Mutating a nanobody against an ArnR1-like winged helix-turn-helix protein

The surface that the nanobody covers is made mostly of helices, with hydrophobic side chains bordered by charged ones. It belongs to an ArnR1-like winged helix-turn-helix domain-containing protein from Methanosarcinales, and the sequence used may be a single domain of that protein.

Target: MKRSRLEIMLSILKAAENGANKAKVVRNANLNFAAASKYLDFLSEGGFISLDKDIYTTTKKGLEYIEKLEEISIKEF

Starting nanobody: QVQLQESGGGLVQAGGSLRLSCAASGNTFSNDVIGWYRQAPGKEREFVAAIFPGGSTVYADSVKGRFTISRDNAKNTVYLQMNSLKPEDTAVYYCASIDKLYWGQGTQVTVSS

This is the structural model for those sequences.
């Protein structure tokens, strides 16, 4: 079953809830490094994840709003 | 390289209306999930509305019934119609392509009492 980009973003945000370096994000989201970098840049620019000294940490608003989008993505199927 | 350009922001009195546009250059995004987000000063960016390729829409509870997201694929443009505006809707509004993973530059909406 193909994962939506919303599912992938949710996986990344959950992996980084308590802080994660990029390698942990790559591993937990089952991505390659280039793909993970693109998602992390998007999420960081949007304020859904923060970066401090190579540790990504999910913001409270980031998780809440991506989950709302994911709920609708599931209904579309 | 695709660029998103928001437009239509401005100053409006409470109870008024604005229509925001999000236009892509370089590529069509008719198959993309397009979202609108907003960020007030000192606050985190928050979700406003999204439209899916099949036409389904979703709205944040705070804007439901007041805002309408729509898509014009011939113009490669997504719109956010904002009615019954309140001072708390004041923010920079960003569109984003969820499928292509990038943000627009934002447009300021200011709602005065």
């Amino acid at each position: 079953m193909k994962r939506s980009r919303l599912e992938i973003m949710l996986s990344i945000l959950k992996a980084a809830e308590n802080g994660a370096n990029k390698a942990k994000v790559v591993r937990n989201a089952n991505l390659n490094f280039a793909a993970a970098s693109k998602y992390l840049d998007f999420l960081s620019e949007g304020g859904f994840i923060s970066l401090d000294k190579d540790i990504y940490t999910t913001t409270k608003k980031g998780l809440e709003y991506i989950e709302k989008l994911e709920e609708i993505s599931i209904k579309e199927f | 390289q695709v660029q998103l350009q928001e437009s239509g922001g401005g100053l409006v009195q409470a109870g008024g209306s604005l229509r925001l546009s999000c236009a892509a250059s370089g590529n069509t995004f008719s198959n993309d999930v397009i979202g609108w987000y907003r960020q007030a000063p000192g606050k985190e960016r928050e979700f406003v509305a999204a439209i899916f390729p099949g036409g389904s829409t979703v709205y944040a509870d705070s804007v439901k019934g007041r805002f309408t997201i729509s898509r014009d694929n011939a113009k490669n443009t997504v719109y956010l119609q904002m009615n019954s505006l309140k001072p708390e809707d004041t923010a920079v509004y960003y569109c984003a392509s969820i499928d292509k993973l990038y943000w627009g530059q934002g447009t300021q909406v200011t709602v005065s009492s």

Residues are numbered sequentially along each chain, without an antibody numbering scheme. All structures and binding outcomes here are computer predictions, and none has been measured.

In the starting design, the binder's CDR3 loop lies against target R5, L6, M9, K38, Y39 and F42, while CDR2 covers target L6, K68, I72, S73 and E76. The framework also takes part: binder Y37, F47 and W103 rest on target F48, Y65 and F42, respectively. Each trial is compared with the baseline, the best design up to that point.

Trial 1 makes G55N in CDR2, and the design ranks lower. Binder G55 has no steady contact with the target, and the variant has no reliable pose, so contacts cannot explain the result. Glycine may permit a backbone turn that asparagine accommodates less easily.

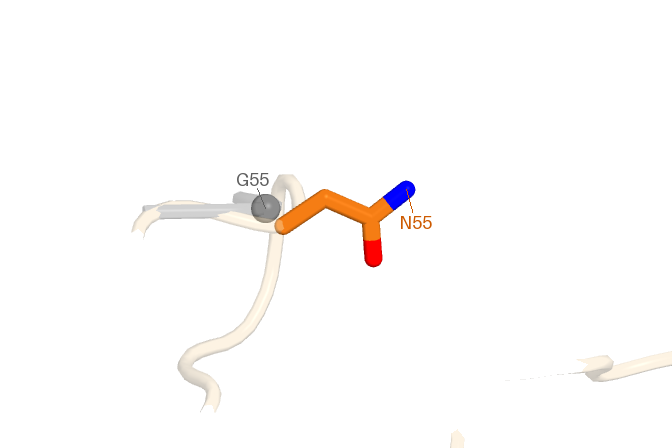
G55N overlaid on the baseline pose, with the old residue gray and the new one orange; target residues, blue in these close-ups, are too distant to appear. These views use one predicted model apiece and draw its polar contacts as dashes; only those that persist from model to model count as bonds in the text.

Trial 2, S56G, greatly reduces predicted binding. Binder S56 lies against target E76 and hydrogen-bonds to it through both backbone and side chain. The glycine variant cannot be placed with confidence. A hydroxyl is a good partner for a carboxylate, and its removal probably loosens this end of CDR2.

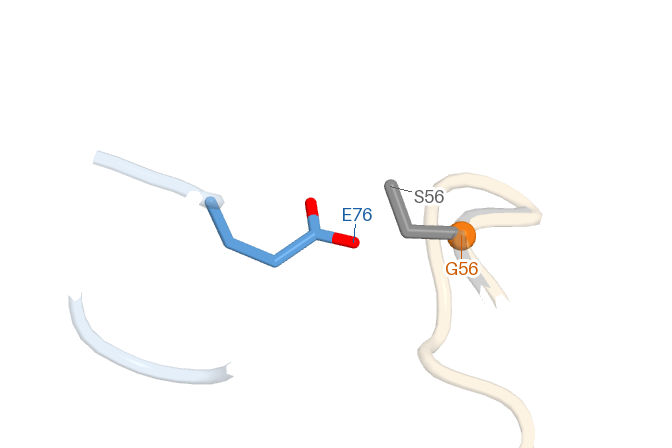
S56G overlaid on the baseline pose, with target E76.

With L101E in trial 3, the modelled interface deteriorates sharply. This CDR3 leucine nestles among target R5, M9, K38, Y39 and F42, and no dependable pose emerges for glutamate. The nearby arginine and lysine might seem to invite an acid, but the cost of burying a charge against methionine and aromatic rings likely dominates.

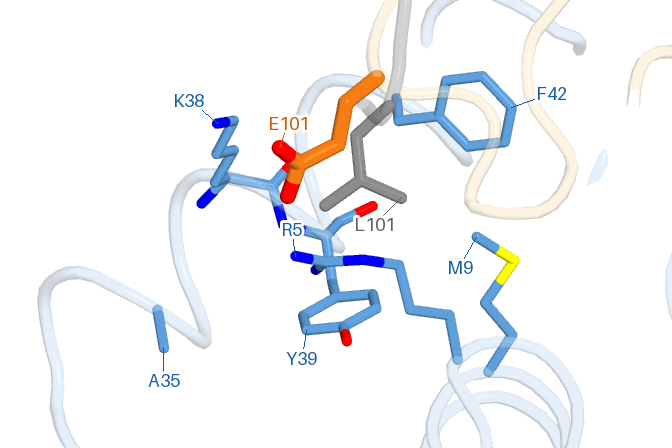
L101E overlaid on the baseline pose, with target R5, M9, A35, K38, Y39 and F42.

Trial 4 combines F52V/V58N in CDR2 and ranks higher. Binder F52 touches target L6, I72, S73 and E76, whereas valine reaches only I72 and E76. At position 58, asparagine keeps the contact with target K68 but gives up I72. In the framework, binder R45 leaves target G46 and forms a salt bridge with target E45, and binder F47 loses target L69. The salt bridge may offset the reduced packing, but neither mutation can be credited alone. Both enter the baseline.

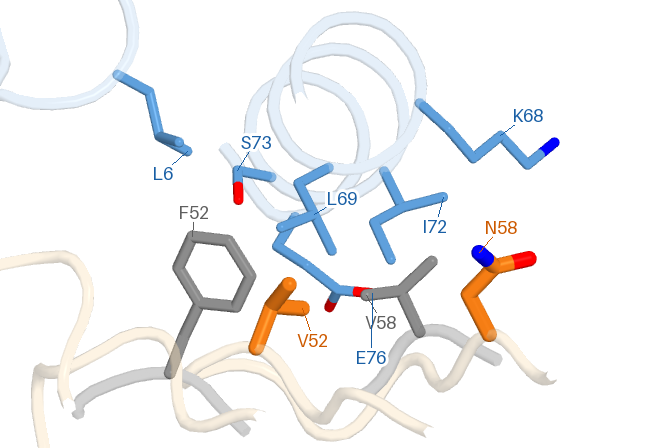
F52V/V58N with target L6, K68, L69, I72, S73 and E76.

In trial 5, L101Q makes the modelled interaction much weaker. The leucine now rests on target R5, K38, Y39 and F42, and the glutamine variant finds no convincing pose. Since a neutral amide fares as poorly as the acid, charge is unlikely to be the whole problem. The site appears to need a nonpolar side chain.

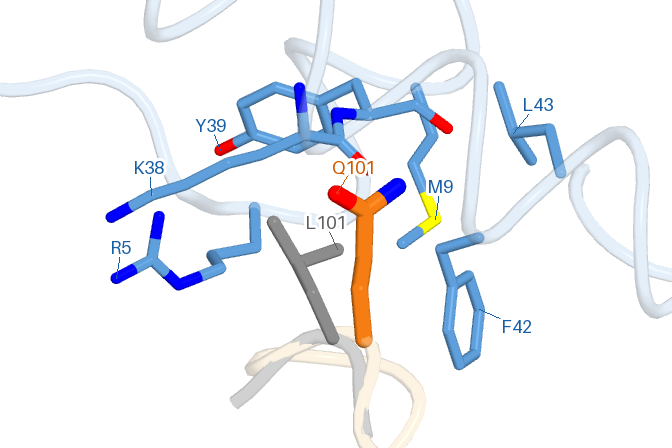
L101Q overlaid on the baseline pose, with target R5, M9, K38, Y39, F42 and L43.

Trial 6 introduces I98Y in CDR3, which is expected to enhance affinity. Isoleucine contacts target L6, M9 and F42. Tyrosine keeps these and extends to target I66 and L69. Its longer, aromatic side chain seems to fill a hydrophobic space that isoleucine only partly occupies. Y98 is carried forward.

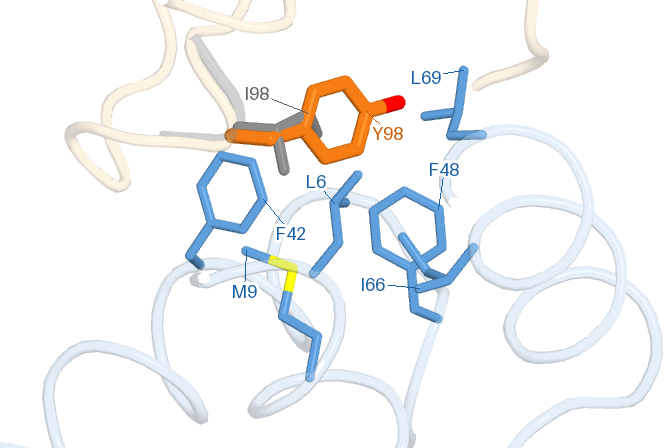
I98Y with target L6, M9, F42, F48, I66 and L69.

The neighboring mutation D99T, in trial 7, ranks far lower. Binder D99 hydrogen-bonds to target R5 through the backbone, and the variant yields no trustworthy pose. Threonine could in principle make the same bond, so this contact does not explain the loss. Aspartate may help shape the loop, or its charge may suit the nearby arginine.

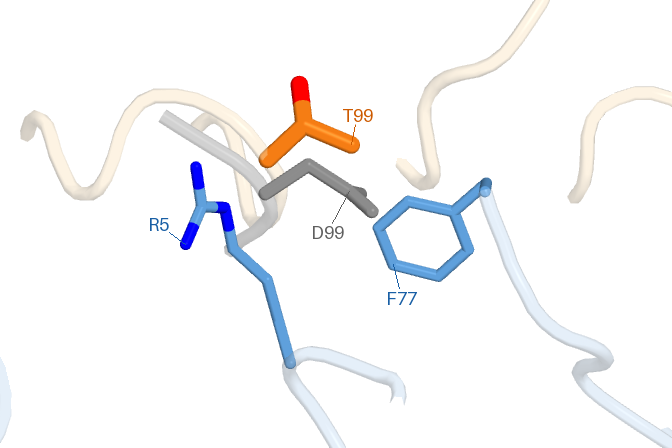
D99T with target R5 and F77.

Predicted binding is improved in trial 8 by Y102T. At this CDR3 position, tyrosine and threonine alike only graze target F42, so the contacts offer no explanation. An indirect effect on the loop is possible, since the residue lies between binder L101 and W103, both of which press on the target. T102 joins the baseline.

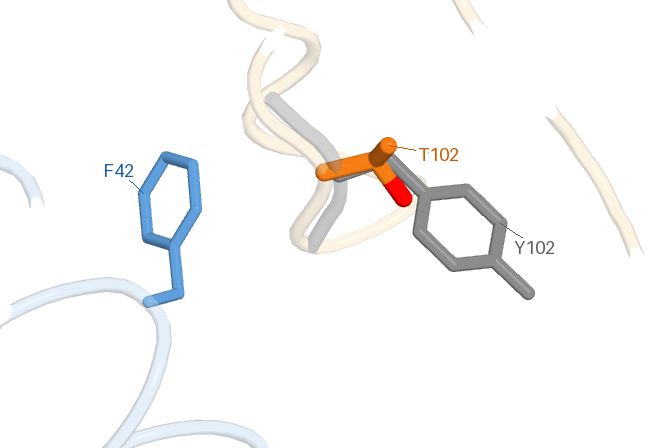
Y102T with target F42.

Trial 9 pairs S56K/L101G, and the modelled interface deteriorates severely. In this baseline, binder S56 merely brushes target I72, while L101 still sits against target R5, K38, Y39 and F42. The double mutant has no reliable pose. Removing the leucine side chain is a plausible cause, given the earlier trials at 101, but the effect of the lysine cannot be separated from it.

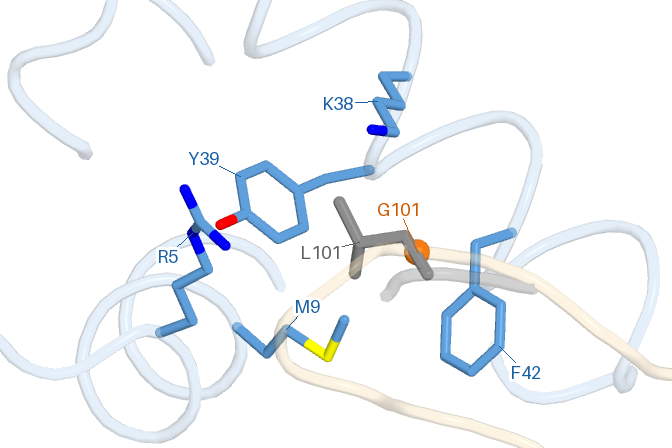
L101G with target R5, M9, K38, Y39 and F42.

Trial 10 restores the original phenylalanine with V52F, and the modelled interaction gets stronger. Valine at this stage touches target I72 and S73, and the ring adds L69 and E76. The backbones of binder G54 and G55 gain hydrogen bonds to target E76, and binder F47 regains target L69 as binder V33 loses it. The larger side chain appears to seat CDR2 better against the helix, and F52 is kept. This suggests that the gain in trial 4 owed more to V58N, although that mutation is never tested alone.

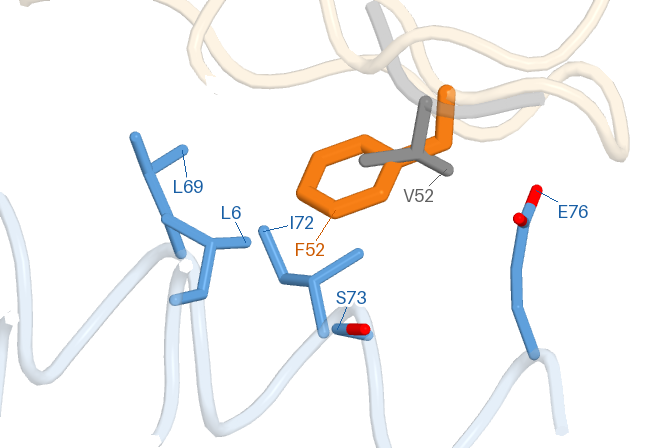
V52F with target L6, L69, I72, S73 and E76.

Trial 11 applies S56G to the new baseline, and it ranks lower. Here serine again engages target E76 through backbone and side chain. Glycine preserves the backbone hydrogen bond but loses the side-chain bond and the packing, and binder G55 also lets go of E76. The penalty is milder than in trial 2, perhaps because the rest of the interface now holds the pose better.

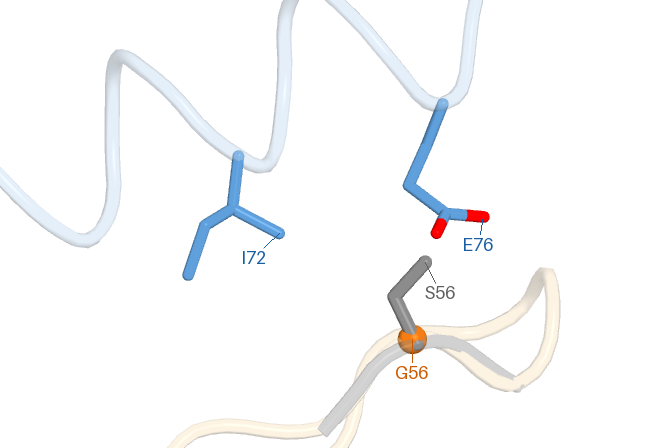
S56G with target I72 and E76.

F52N, in trial 12, is expected to reduce affinity substantially. Asparagine stays against target I72 and hydrogen-bonds to its backbone, but loses the ring's contacts with L69, S73 and E76. Binder G54 and G55 no longer bond to target E76, and binder F47 shifts from target L69 to K68. Binder N58 gains a bond to the backbone of target K68, and binder R45 packs against target E45. These additions apparently cannot replace broad nonpolar contact and the hold on E76.

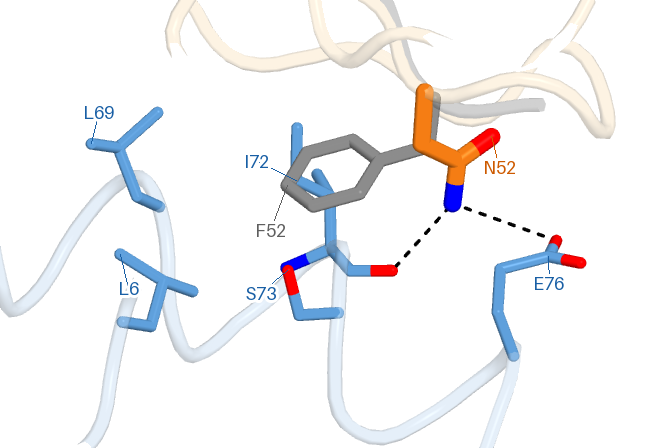
F52N with target L6, L69, I72, S73 and E76.

In trial 13, S56N reduces predicted binding. Asparagine keeps the backbone hydrogen bond and the packing with target E76, and also touches target I72, but serine's side-chain hydrogen bond is gone. Glycine lacks that bond too, which suggests that a well-placed hydroxyl matters more here than extra contact area.

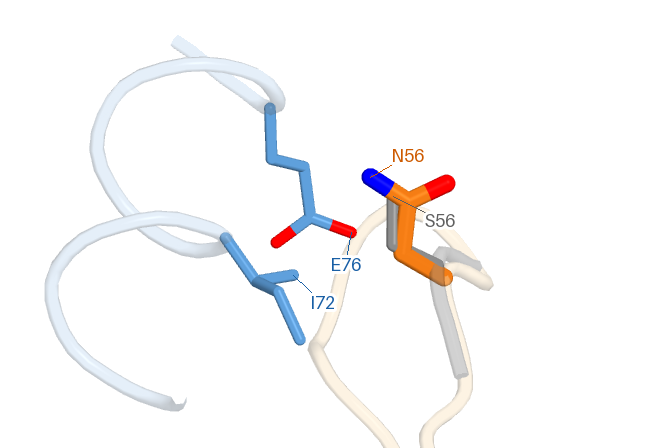
S56N with target I72 and E76.

The modelled interface deteriorates with P53V in trial 14. Both proline and valine make only glancing contact with target E76, and the losses appear elsewhere. Binder Y37 no longer packs against target Y65, binder F47 loses its backbone hydrogen bond to Y65, and binder Y98 loses target I66. Proline restricts the backbone, so it may hold CDR2 in a shape that lets the whole binder settle.

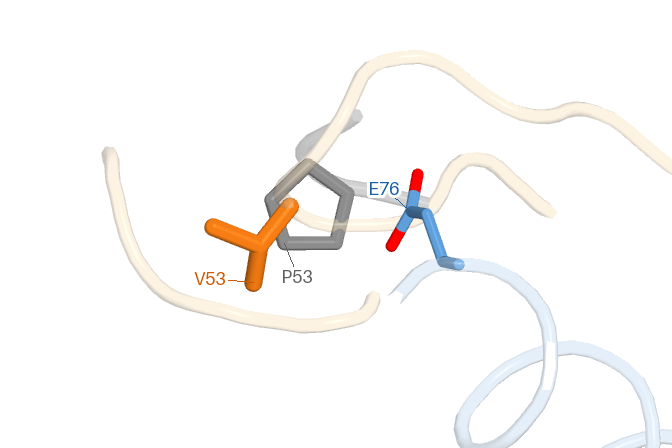
P53V with target E76.

Trial 15 tests A96M at the base of CDR3, and the design ranks much lower. Methionine touches target F42, just as alanine does, and finds no new partner. Meanwhile, binder R45 loses its salt bridge to target E45, and binder N58 parts from target K68. Alanine probably fills the available space already, so a longer chain may nudge the binder out of position.

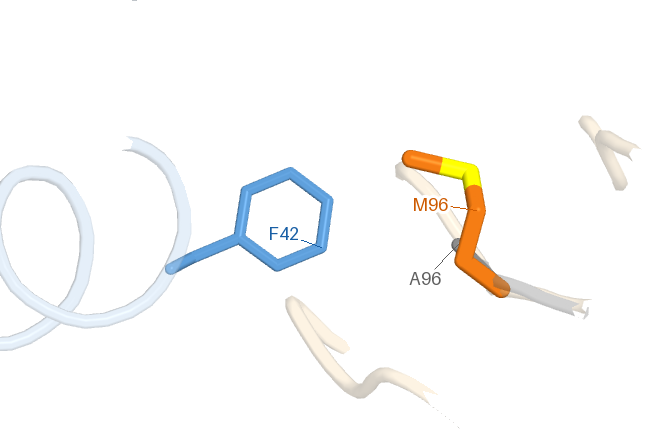
A96M with target F42.

With F52G in trial 16, predicted binding is greatly reduced. The ring's contacts with target L69, I72, S73 and E76 disappear, and the binder adopts a different pose, in which G52 lies only loosely near target F42 and E45. The side chain at 52 therefore seems to help determine where the nanobody sits.

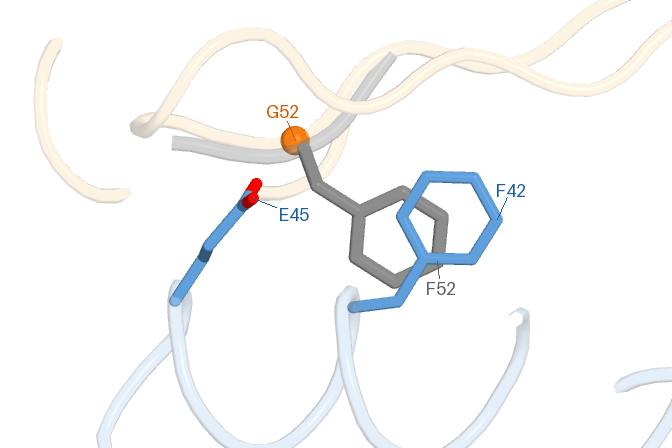
F52G with target F42 and E45, the baseline binder overlaid on the variant's pose.

Trial 17 makes P53M, and the modelled interaction gets weaker. Where proline skims target E76, methionine reaches target F77. Yet the losses seen with valine recur: binder Y37 and F47 give up the same contacts with target Y65, and binder Y98 loses target I66. Such similar effects from different side chains point to the missing proline as the likely cause.

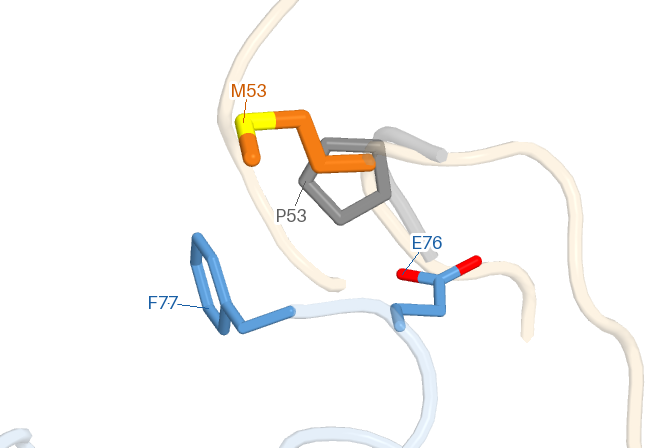
P53M with target E76 and F77.

Y98S, in trial 18, ranks far below the baseline. Tyrosine spans target L6, M9, F42, I66 and L69, and the serine variant cannot be placed reliably. Serine retains a hydroxyl but lacks the ring. Together with the gain over isoleucine, this suggests that hydrophobic bulk and reach are what count at 98.

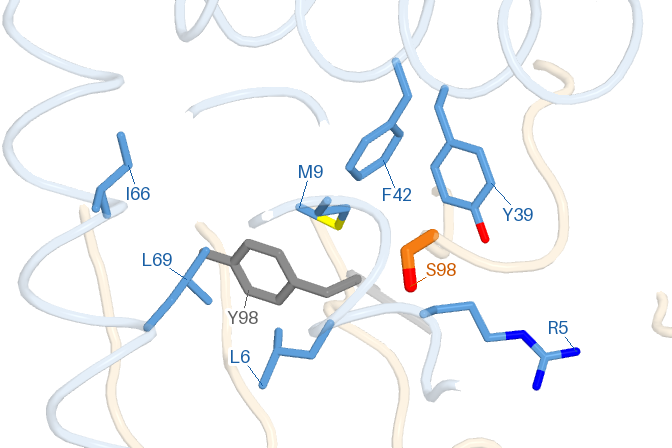
Y98S with target R5, L6, M9, Y39, F42, I66 and L69.

Trial 19 introduces T102V, and predicted binding is essentially unchanged. Valine, like threonine, has only marginal contact with target F42, although binder F52 picks up target L6. The two side chains have similar branched shapes, so the hydroxyl of threonine seems to matter little. The baseline keeps T102.

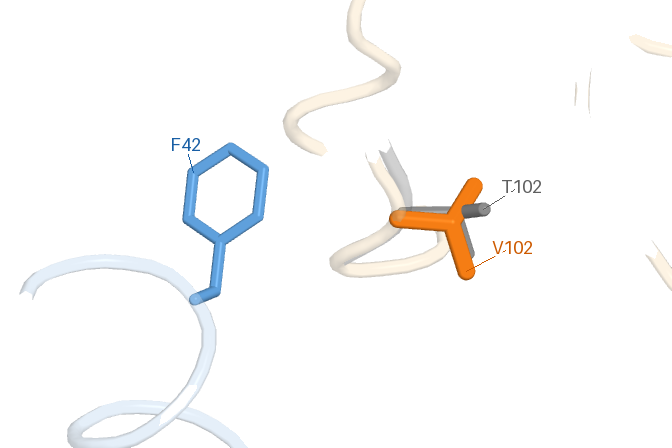
T102V with target F42.

The best design is the one reached in trial 10. It carries V58N/I98Y/Y102T, with F52 as at the start. It ranks far above the starting nanobody, and its interface is predicted with confidence.

Final nanobody: QVQLQESGGGLVQAGGSLRLSCAASGNTFSNDVIGWYRQAPGKEREFVAAIFPGGSTNYADSVKGRFTISRDNAKNTVYLQMNSLKPEDTAVYYCASYDKLTWGQGTQVTVSS

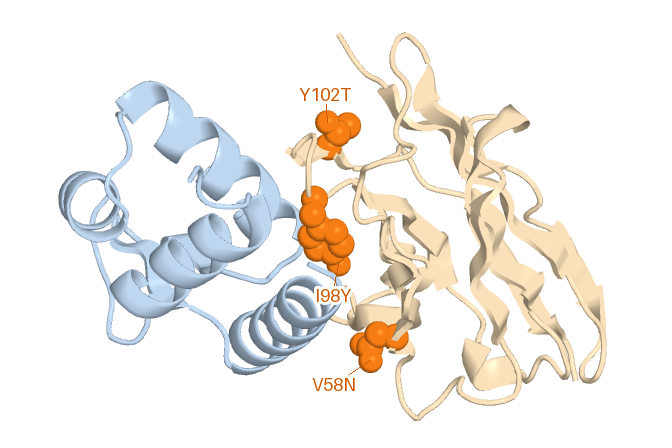
The final complex, with the target pale blue, the binder pale orange and the side chains that differ from the start shown as orange spheres.

The predictions favor a binder that fills the hydrophobic surface around target F42 and L69. This calls for a large aromatic residue at binder position 98, reaching from target L6 and M9 across to I66 and L69. It also calls for leucine at 101, against target Y39 and F42, and phenylalanine at 52, against target L69 and I72. Binder 96 is better left small. The framework completes the cover, with binder Y37 and F47 on target Y65 and binder W103 on target F42 and F48, though these positions are not varied.

At the edges, the predictions favor specific polar contacts. Target E76 is held by the backbone of binder G54, G55 and S56 and by the serine hydroxyl, target E45 pairs with binder R45, and target R5 meets the backbone of binder D99. Binder N58 rests on target K68 and I72, though its own contribution is uncertain. Binder P53, G55 and D99 are worth keeping, possibly for loop shape, and threonine or valine serves at 102. The changes to avoid are polar replacements at 101, small polar ones at 52 and 98, glycine at 52, added bulk at 96, and any that sacrifice the hydrogen bonds to target E76 for a little more contact.